Designing a minibinder for the small subunit of exodeoxyribonuclease 7

An arginine stands among the leucines on the helical surface of the target, the small subunit of exodeoxyribonuclease 7 from Pseudomonadota. An 87-residue minibinder lies along that surface. All structures and binding effects described here are computed, and none has been tested by experiment.

Target sequence: MTEDLSQLSFEDALAQLEEIVRQLEGGQLRLQDAIASYERGAALRRYCDTKLNEADARVQAIIQRADGALETKSMD

Starting binder: MSLEELVKELKKKVKKAEKADKDPNATLKELFKAIKEAKEVAEEIFKVNPDPEEVLSNPDVKALVKLLQKLLDRGREKFKKRFGLNQ

Predicted starting complex, target first:
Amino acid sequence: MTEDLSQLSFEDALAQLEEIVRQLEGGQLRLQDAIASYERGAALRRYCDTKLNEADARVQAIIQRADGALETKSMD
Amino acid sequence: MSLEELVKELKKKVKKAEKADKDPNATLKELFKAIKEAKEVAEEIFKVNPDPEEVLSNPDVKALVKLLQKLLDRGREKFKKRFGLNQ
């Protein structure tokens, strides 16, 4: 499987995804190469989405600590 | 770094992310880097000062973290539009 994605930072994965889109939009790839690039792009999109979900969960945890402390003083 | 210094740093980082969010010329990489830096400061605040009552008595911290969440949500929508993901 493509374990190389697990070693990419989000920033590097985003950069690779942008390069893949550029290559596909350029229309110069052979069919087999375009299929491989499309599949890698889909994997990169899923990986980036996973990392964004993780960031969301971390910020939400911070917010829940903030709201939990305030619930004893205010309902809003 | 003191809590007061970290809150000032959080404000700076969140404002940077807000500027990138509003700048039509800013890249997604710039936006998410700014959001990541703000998130790291927010996490550091609670690491060095784990008393939620003390931290959350500062209304600026609550407001800044909620703004950070909004900016992350907006960044996720921009990412989905840029790359065709639906959620």

That arginine is target R45, touched at the outset by binder F79, F83 and L85. The binder's second and fourth helices supply most of the starting interface. Each step mutates the best design so far, which changes only when a variant is predicted to bind better.

Step 1. Binder Q69, on helix 4, hydrogen-bonds to target D56 and Q60 and rests against V59 and I63, while the binder's terminal Q87 has no lasting contact. Does Q69L/Q87S improve binding, or is it a liability? Prediction: It's a serious liability. The variant cannot be placed reliably on the target. Leucine cannot make glutamine's hydrogen bonds, which makes Q69L the likelier cause, though the two mutations are not separated.

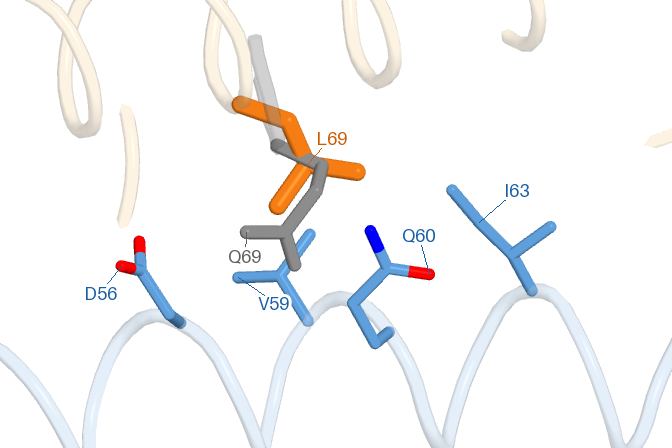
Q69L beside target D56, V59, Q60 and I63, with the old side chain in gray, the new one in orange and target residues in blue. These views use one predicted model apiece and draw its polar contacts as dashes; the description keeps to bonds found in a majority of the models.

Step 2. Binder K29, on helix 2, only grazes target E11 and L14. How does K29I rate: helps, hurts, or neutral? Prediction: Neutral. The isoleucine settles against target L14 and A15, while binder L85 loses touch with target R45. The small hydrophobic gain may be offset by that loss, and the mutation is not kept.

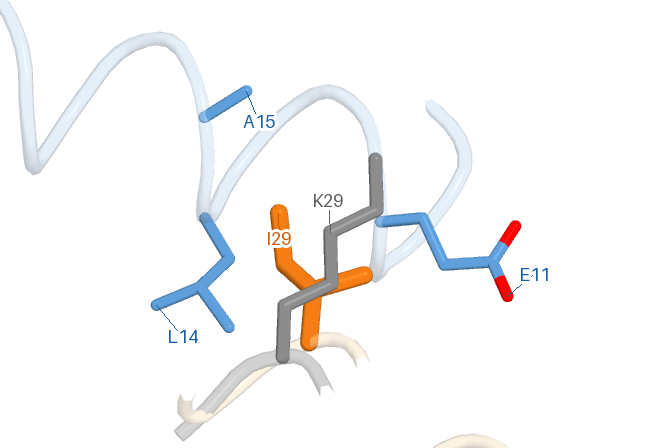
K29I beside target E11, L14 and A15.

Step 3. Binder F83, late in helix 4, lies against target L14, L17, E18, V21 and R45, and binder Q87 has no steady partner. Does F83D/Q87N weaken or strengthen the binder's grip? Prediction: It weakens it greatly. No dependable binding arrangement emerges. The probable cause is the replacement of an aromatic ring by a negative charge, on a largely hydrophobic patch and near target E18.

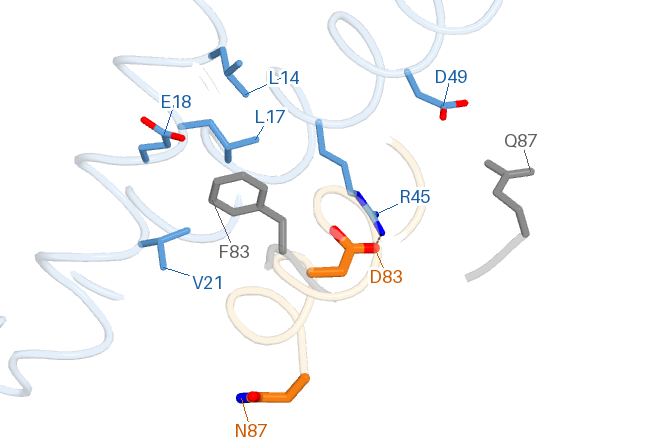
F83D/Q87N with target L14, L17, E18, V21, R45 and D49.

Step 4. Binder F32, on helix 2, touches target F10 and L52, while binder F79, on helix 4, nestles among target L14, L17, R45, C48 and L52. What verdict describes the binding consequence of F32S/F79W? Prediction: Decline. The drop is large and leaves the binder's position uncertain. Serine gives up hydrophobic surface and tryptophan may crowd its neighbors, so either could be responsible.

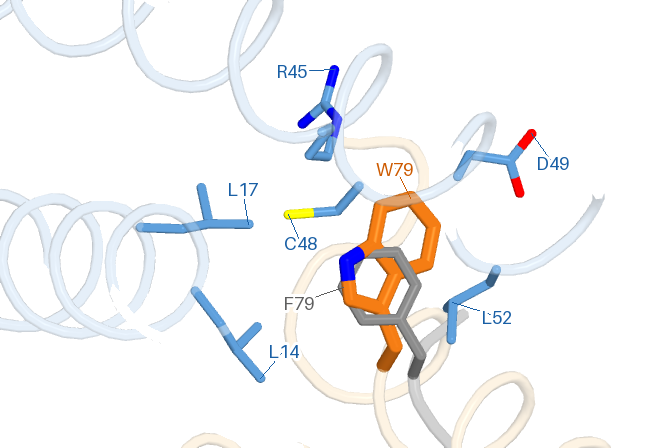
F79W among target L14, L17, R45, C48, D49 and L52.

Step 5. Binder R76, on helix 4, leans on target L52, hydrogen-bonds to N53 and forms a salt bridge with D56. Is the R76V variant a stronger or weaker binder than the best design so far? Prediction: Much weaker. It has no well-defined place on the target. Valine is short, nonpolar and less suited to a helix, so it probably cannot replace the arginine's reach to those polar partners.

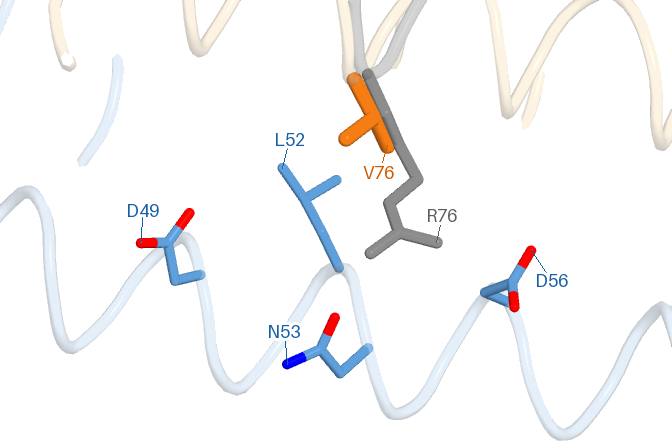
R76V beside target D49, L52, N53 and D56.

Step 6. Binder Q69 reaches target D56 and Q60 with its amide. Does Q69T, which keeps a polar group, improve binding, or is it a liability? Prediction: It's a major liability. The modeled complex is unreliable, and this time one mutation accounts for it. Polarity alone appears insufficient, since threonine is probably too short to make the same hydrogen bonds.

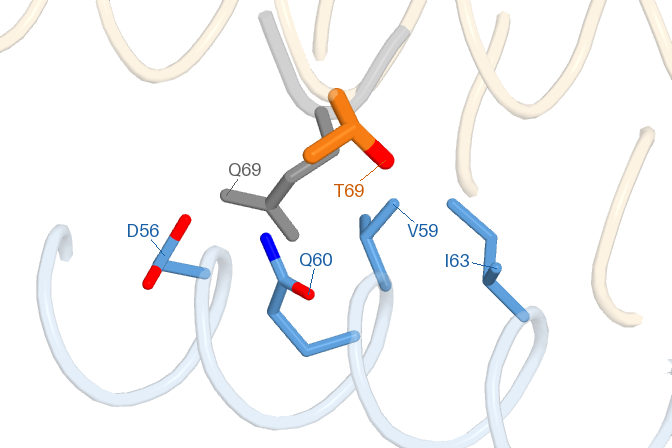
Q69T beside target D56, V59, Q60 and I63.

Step 7. On helix 4, binder L72 sits against target A55 and D56, and binder F79 occupies the leucine-rich patch by target C48. How does L72P/F79N rate: helps, hurts, or neutral? Prediction: Hurts, badly. No convincing complex forms in the model. Proline may disrupt the helix and asparagine offers the leucines little hydrophobic surface, but their effects cannot be told apart.

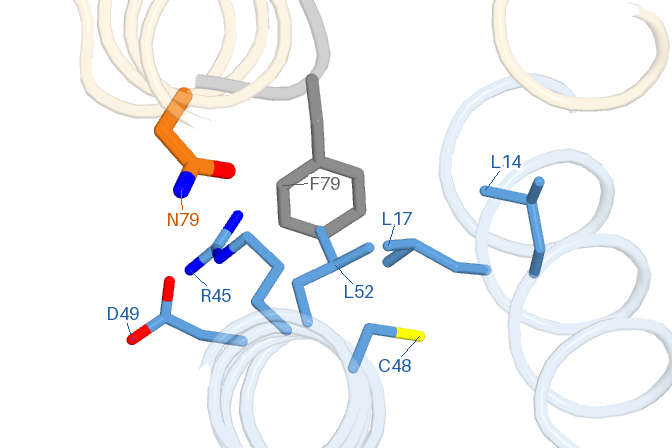
F79N, with the variant laid onto the earlier design's pose, among target L14, L17, R45, C48, D49 and L52.

Step 8. Binder F32 contacts target F10 and L52, while binder K62, on helix 4, forms a salt bridge with target D67 and touches L70. Does F32Y/K62V weaken or strengthen the grip? Prediction: It weakens it. The variant's placement is too uncertain to reveal new contacts. A hydroxyl in hydrophobic surroundings, the missing salt bridge, or both could explain the loss.

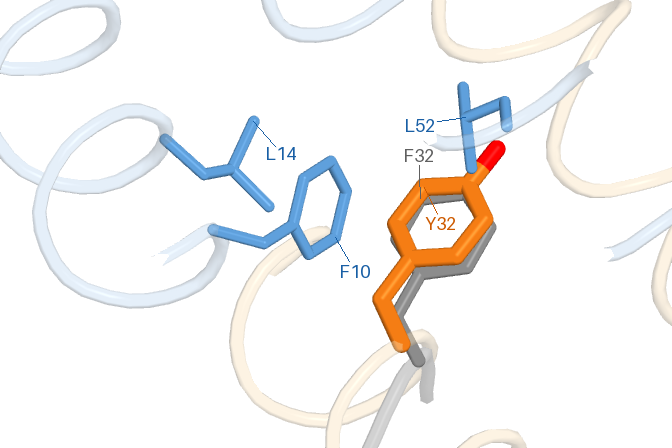
F32Y beside target F10, L14 and L52.

Step 9. Binder K39, on helix 2, rests on target A55 and V59, close to the like charge of R58. Binder E53, on helix 3, just brushes target K73. What verdict describes the binding consequence of K39G/E53R? Prediction: None. The glycine scarcely reaches target I62, and the arginine meets target M75. Binder L28 and F32 gain contact with target L14, and binder K29 with target E11, but binder R76 loses its salt bridge and L85 its contact with target R45. Relief from repulsion may be balanced by lost packing. The starting design stays.

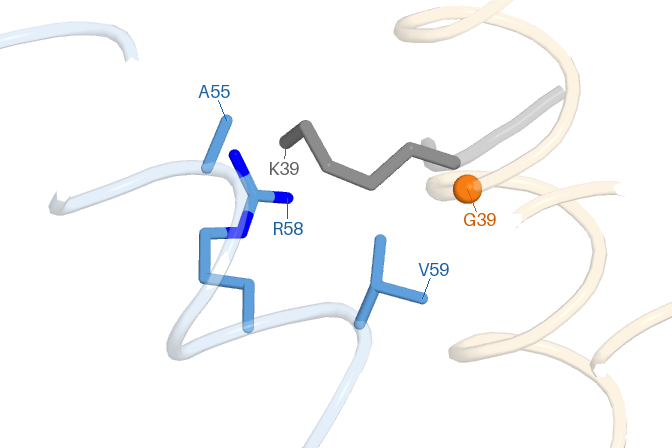
K39G beside target A55, R58 and V59.

Step 10. The ring of binder F79 touches target L14, L17, R45, C48 and L52. Is the F79Y variant a stronger or weaker binder than the best design so far? Prediction: Neither, about on par with it. Tyrosine still contacts target L14, C48 and L52, and it hydrogen-bonds to D49 and the backbone of R45. Those bonds may only repay the lost packing on target L17 and the cost of drawing a hydroxyl out of water. Phenylalanine is retained.

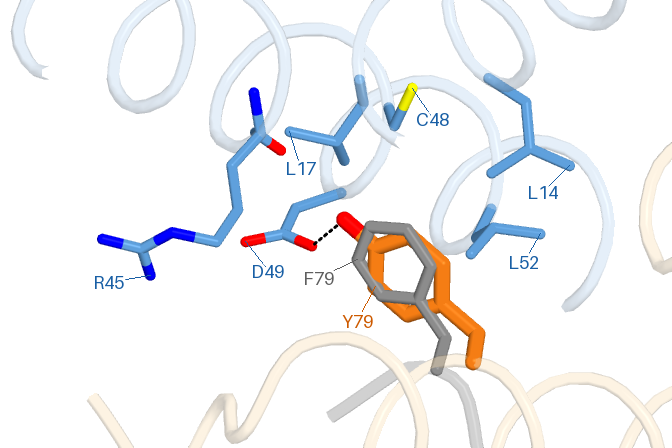
F79Y among target L14, L17, R45, C48, D49 and L52.

Step 11. Binder K39 lies over target A55 and V59, with its positive charge near R58. Does K39I improve binding, or is it a liability? Prediction: It improves binding. Isoleucine keeps both contacts and also lies against target R58. Binder A42 and E43 now meet target I62 in place of binder F46, while binder K36 and R76 lose their salt bridges. Since glycine also removes the charge in step 9 without a net gain, the benefit probably comes from ending the repulsion while preserving hydrophobic contact. K39I is carried forward.

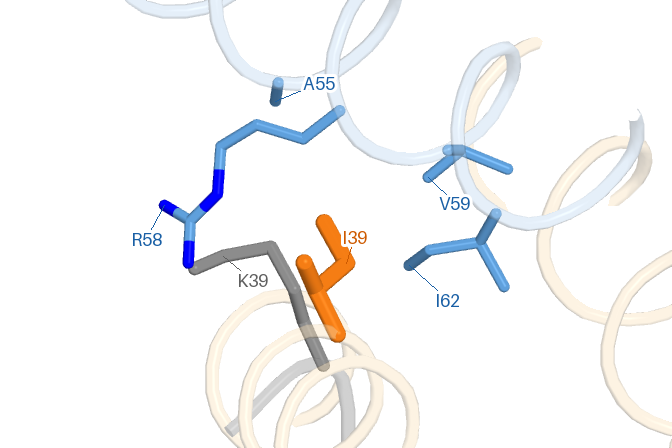
K39I beside target A55, R58, V59 and I62.

Step 12. Binder V65, on helix 4, touches target I62 and I63, and binder R76 now rests on target L52 and N53, hydrogen-bonding to the latter. How does V65I/R76K rate: helps, hurts, or neutral? Prediction: Neutral. Isoleucine keeps the same partners, and lysine stays on target L52 while exchanging the hydrogen bond for a salt bridge with D56. Binder R82 also pairs with target E25. Both mutations seem to preserve the necessary chemistry, but neither is kept.

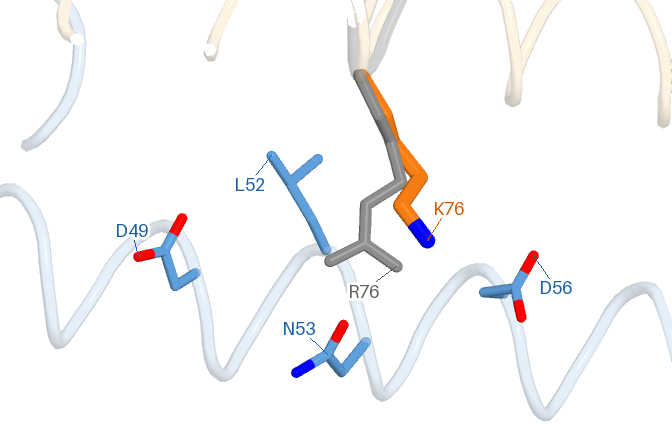
R76K beside target D49, L52, N53 and D56.

Step 13. Binder K29 now touches target E11, and binder N86, in the loop after helix 4, has no lasting contact. Does K29I/N86F weaken or strengthen the grip? Prediction: It strengthens it greatly. The phenylalanine enters a pocket lined by target L17, I20, V21, L24, Y38, G41, A42 and R45. Neighboring binder L85 meets target L24 and hydrogen-bonds through its backbone to Y38, while the isoleucine covers target E11, L14 and A15. K29I alone is neutral in step 2, so burying the ring probably supplies most of the gain, although N86F is not tested alone. Both mutations are carried forward.

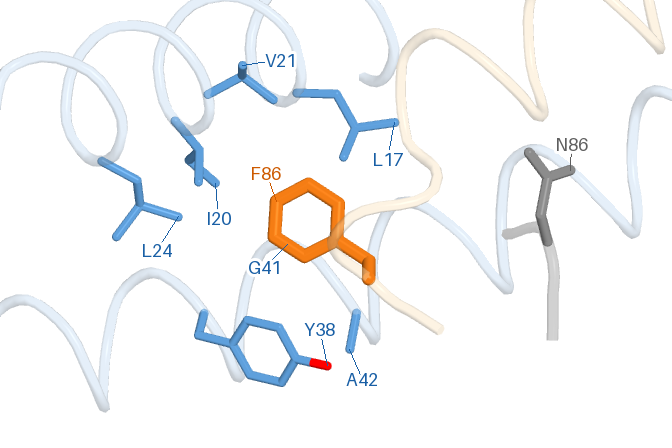
N86F, with the old binder laid onto the new pose, among target L17, I20, V21, L24, Y38, G41 and A42.

Step 14. Binder I39 lies against target A55, R58 and V59, and binder F86 fills the pocket beside target Y38. What verdict describes the binding consequence of I39E/F86N? Prediction: Decline. It is a steep one. Glutamate forms a salt bridge with target R58, but asparagine finds no steady partner, and binder A42 and E43 leave target I62. The new charge pair apparently cannot make up for the hydrophobic contact lost at the two positions.

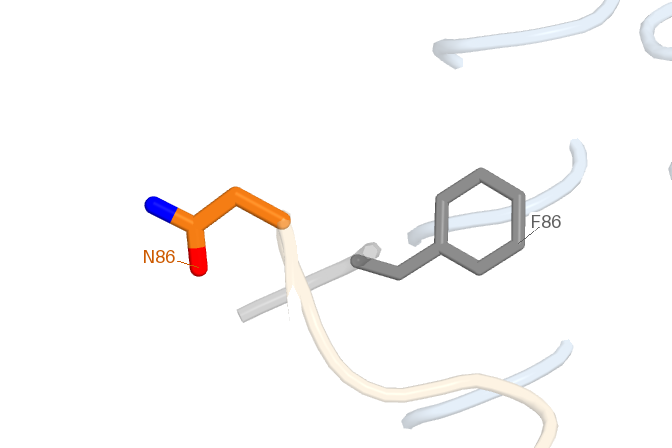
F86N, with the old binder laid onto the new pose and no target residue near enough to draw.

Step 15. Binder V65 contacts target I62 and I63, while binder F86 sits among target L17, I20, V21, L24 and their neighbors. Is the V65I/F86K variant a stronger or weaker binder than the best design so far? Prediction: Weaker. Isoleucine keeps valine's contacts, but lysine makes no lasting ones, and binder L85 shifts from target L24 and Y38 to R45. Binder R76 gains a salt bridge with target D49. Since V65I appears tolerated in step 12, the likely problem is a charged side chain that cannot fill a hydrophobic pocket.

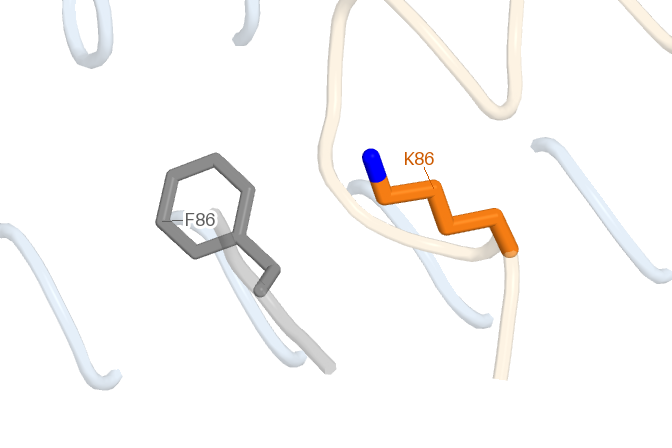
F86K, with the old binder laid onto the new pose and no target residue near enough to draw.

Step 16. Binder Q69 hydrogen-bonds to target D56 and Q60, and binder R82, late in helix 4, forms salt bridges with target E18 and E25 and touches V21. Does Q69T/R82M improve binding, or is it a liability? Prediction: It's a liability. Threonine merely skims target V59, Q60 and I63, and methionine hardly reaches target E18. Both sets of polar bonds disappear. Step 6 suggests that Q69T contributes, while the share due to R82M is unknown.

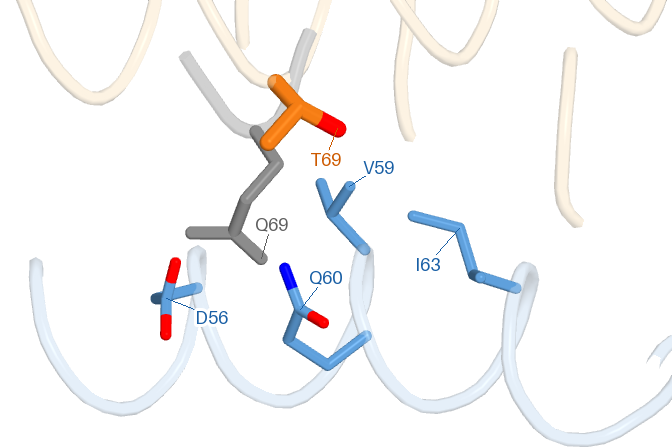
Q69T with target D56, V59, Q60 and I63.

Step 17. Binder E43, on helix 2, forms a salt bridge with target R58 and touches I62, while binder F79 remains among target L14, L17, R45, C48 and L52. How does E43Q/F79W rate: helps, hurts, or neutral? Prediction: Hurts, severely. Glutamine hydrogen-bonds to target R58, and tryptophan keeps the ring's partners and adds a hydrogen bond to target D49. These contacts do not readily explain so large a drop. The lost charge pair may matter, as may the larger ring, which is also present in step 4.

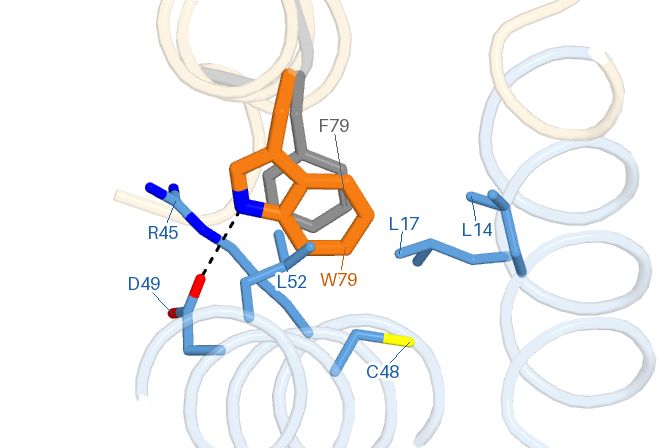
F79W with target L14, L17, R45, C48, D49 and L52.

Step 18. Binder K62 forms a salt bridge with target D67, and binder L85 rests on target L24 and Y38, with a backbone hydrogen bond to Y38. Does K62R/L85I weaken or strengthen the grip? Prediction: Neither, the grip is essentially unchanged. Arginine only grazes target D67 and L70, and isoleucine retains just the backbone bond. Binder A42 and F46 also lose contact with target I62 and A66, respectively. The lost interactions seem to contribute little here. Neither mutation is kept.

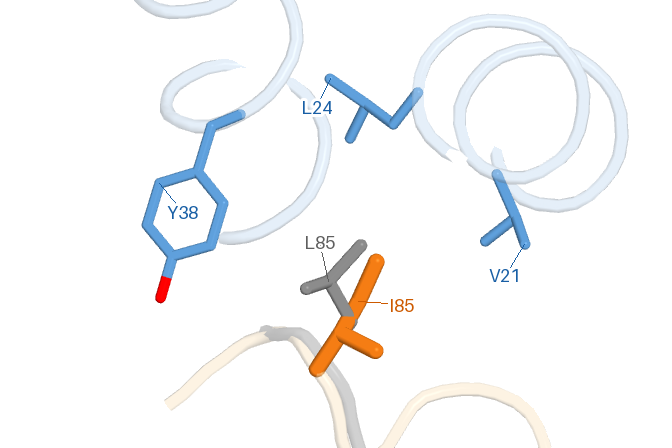
L85I beside target V21, L24 and Y38.

The best design overall comes from step 13 and carries K29I/K39I/N86F. Its interface is modeled with confidence, and it is predicted to bind far better than the starting design.

Final binder: MSLEELVKELKKKVKKAEKADKDPNATLIELFKAIKEAIEVAEEIFKVNPDPEEVLSNPDVKALVKLLQKLLDRGREKFKKRFGLFQ

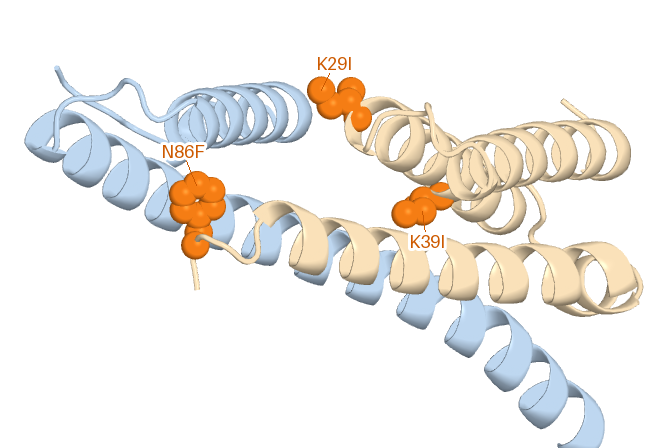
The whole final complex, with the target in pale blue, the binder in pale orange and the K29I/K39I/N86F side chains as orange spheres.

Against this target, the predictions favor aromatic rings on the hydrophobic surface around target R45. Phenylalanine at binder position 86 fills the pocket beside target L24 and Y38, with binder F83 and F79 covering the adjoining leucines and binder F32 meeting target F10 and L52. Binder position 79 also accepts tyrosine. At binder position 39, isoleucine suits target A55, R58 and V59 better than lysine does, whereas isoleucine at position 29 shows no benefit alone.

The favored polar side chains are long: glutamine at binder position 69 for target D56 and Q60, and arginine or lysine at position 76 for target N53 or D56. Binder E43 and R82 face opposite charges and seem worth keeping, though neither is tested alone.

The predictions most clearly discourage threonine at binder position 69 and valine at 76. Paired mutations also argue, less directly, against leucine at 69, serine or tyrosine at 32, tryptophan or asparagine at 79, aspartate at 83, asparagine or lysine at 86, and proline within helix 4.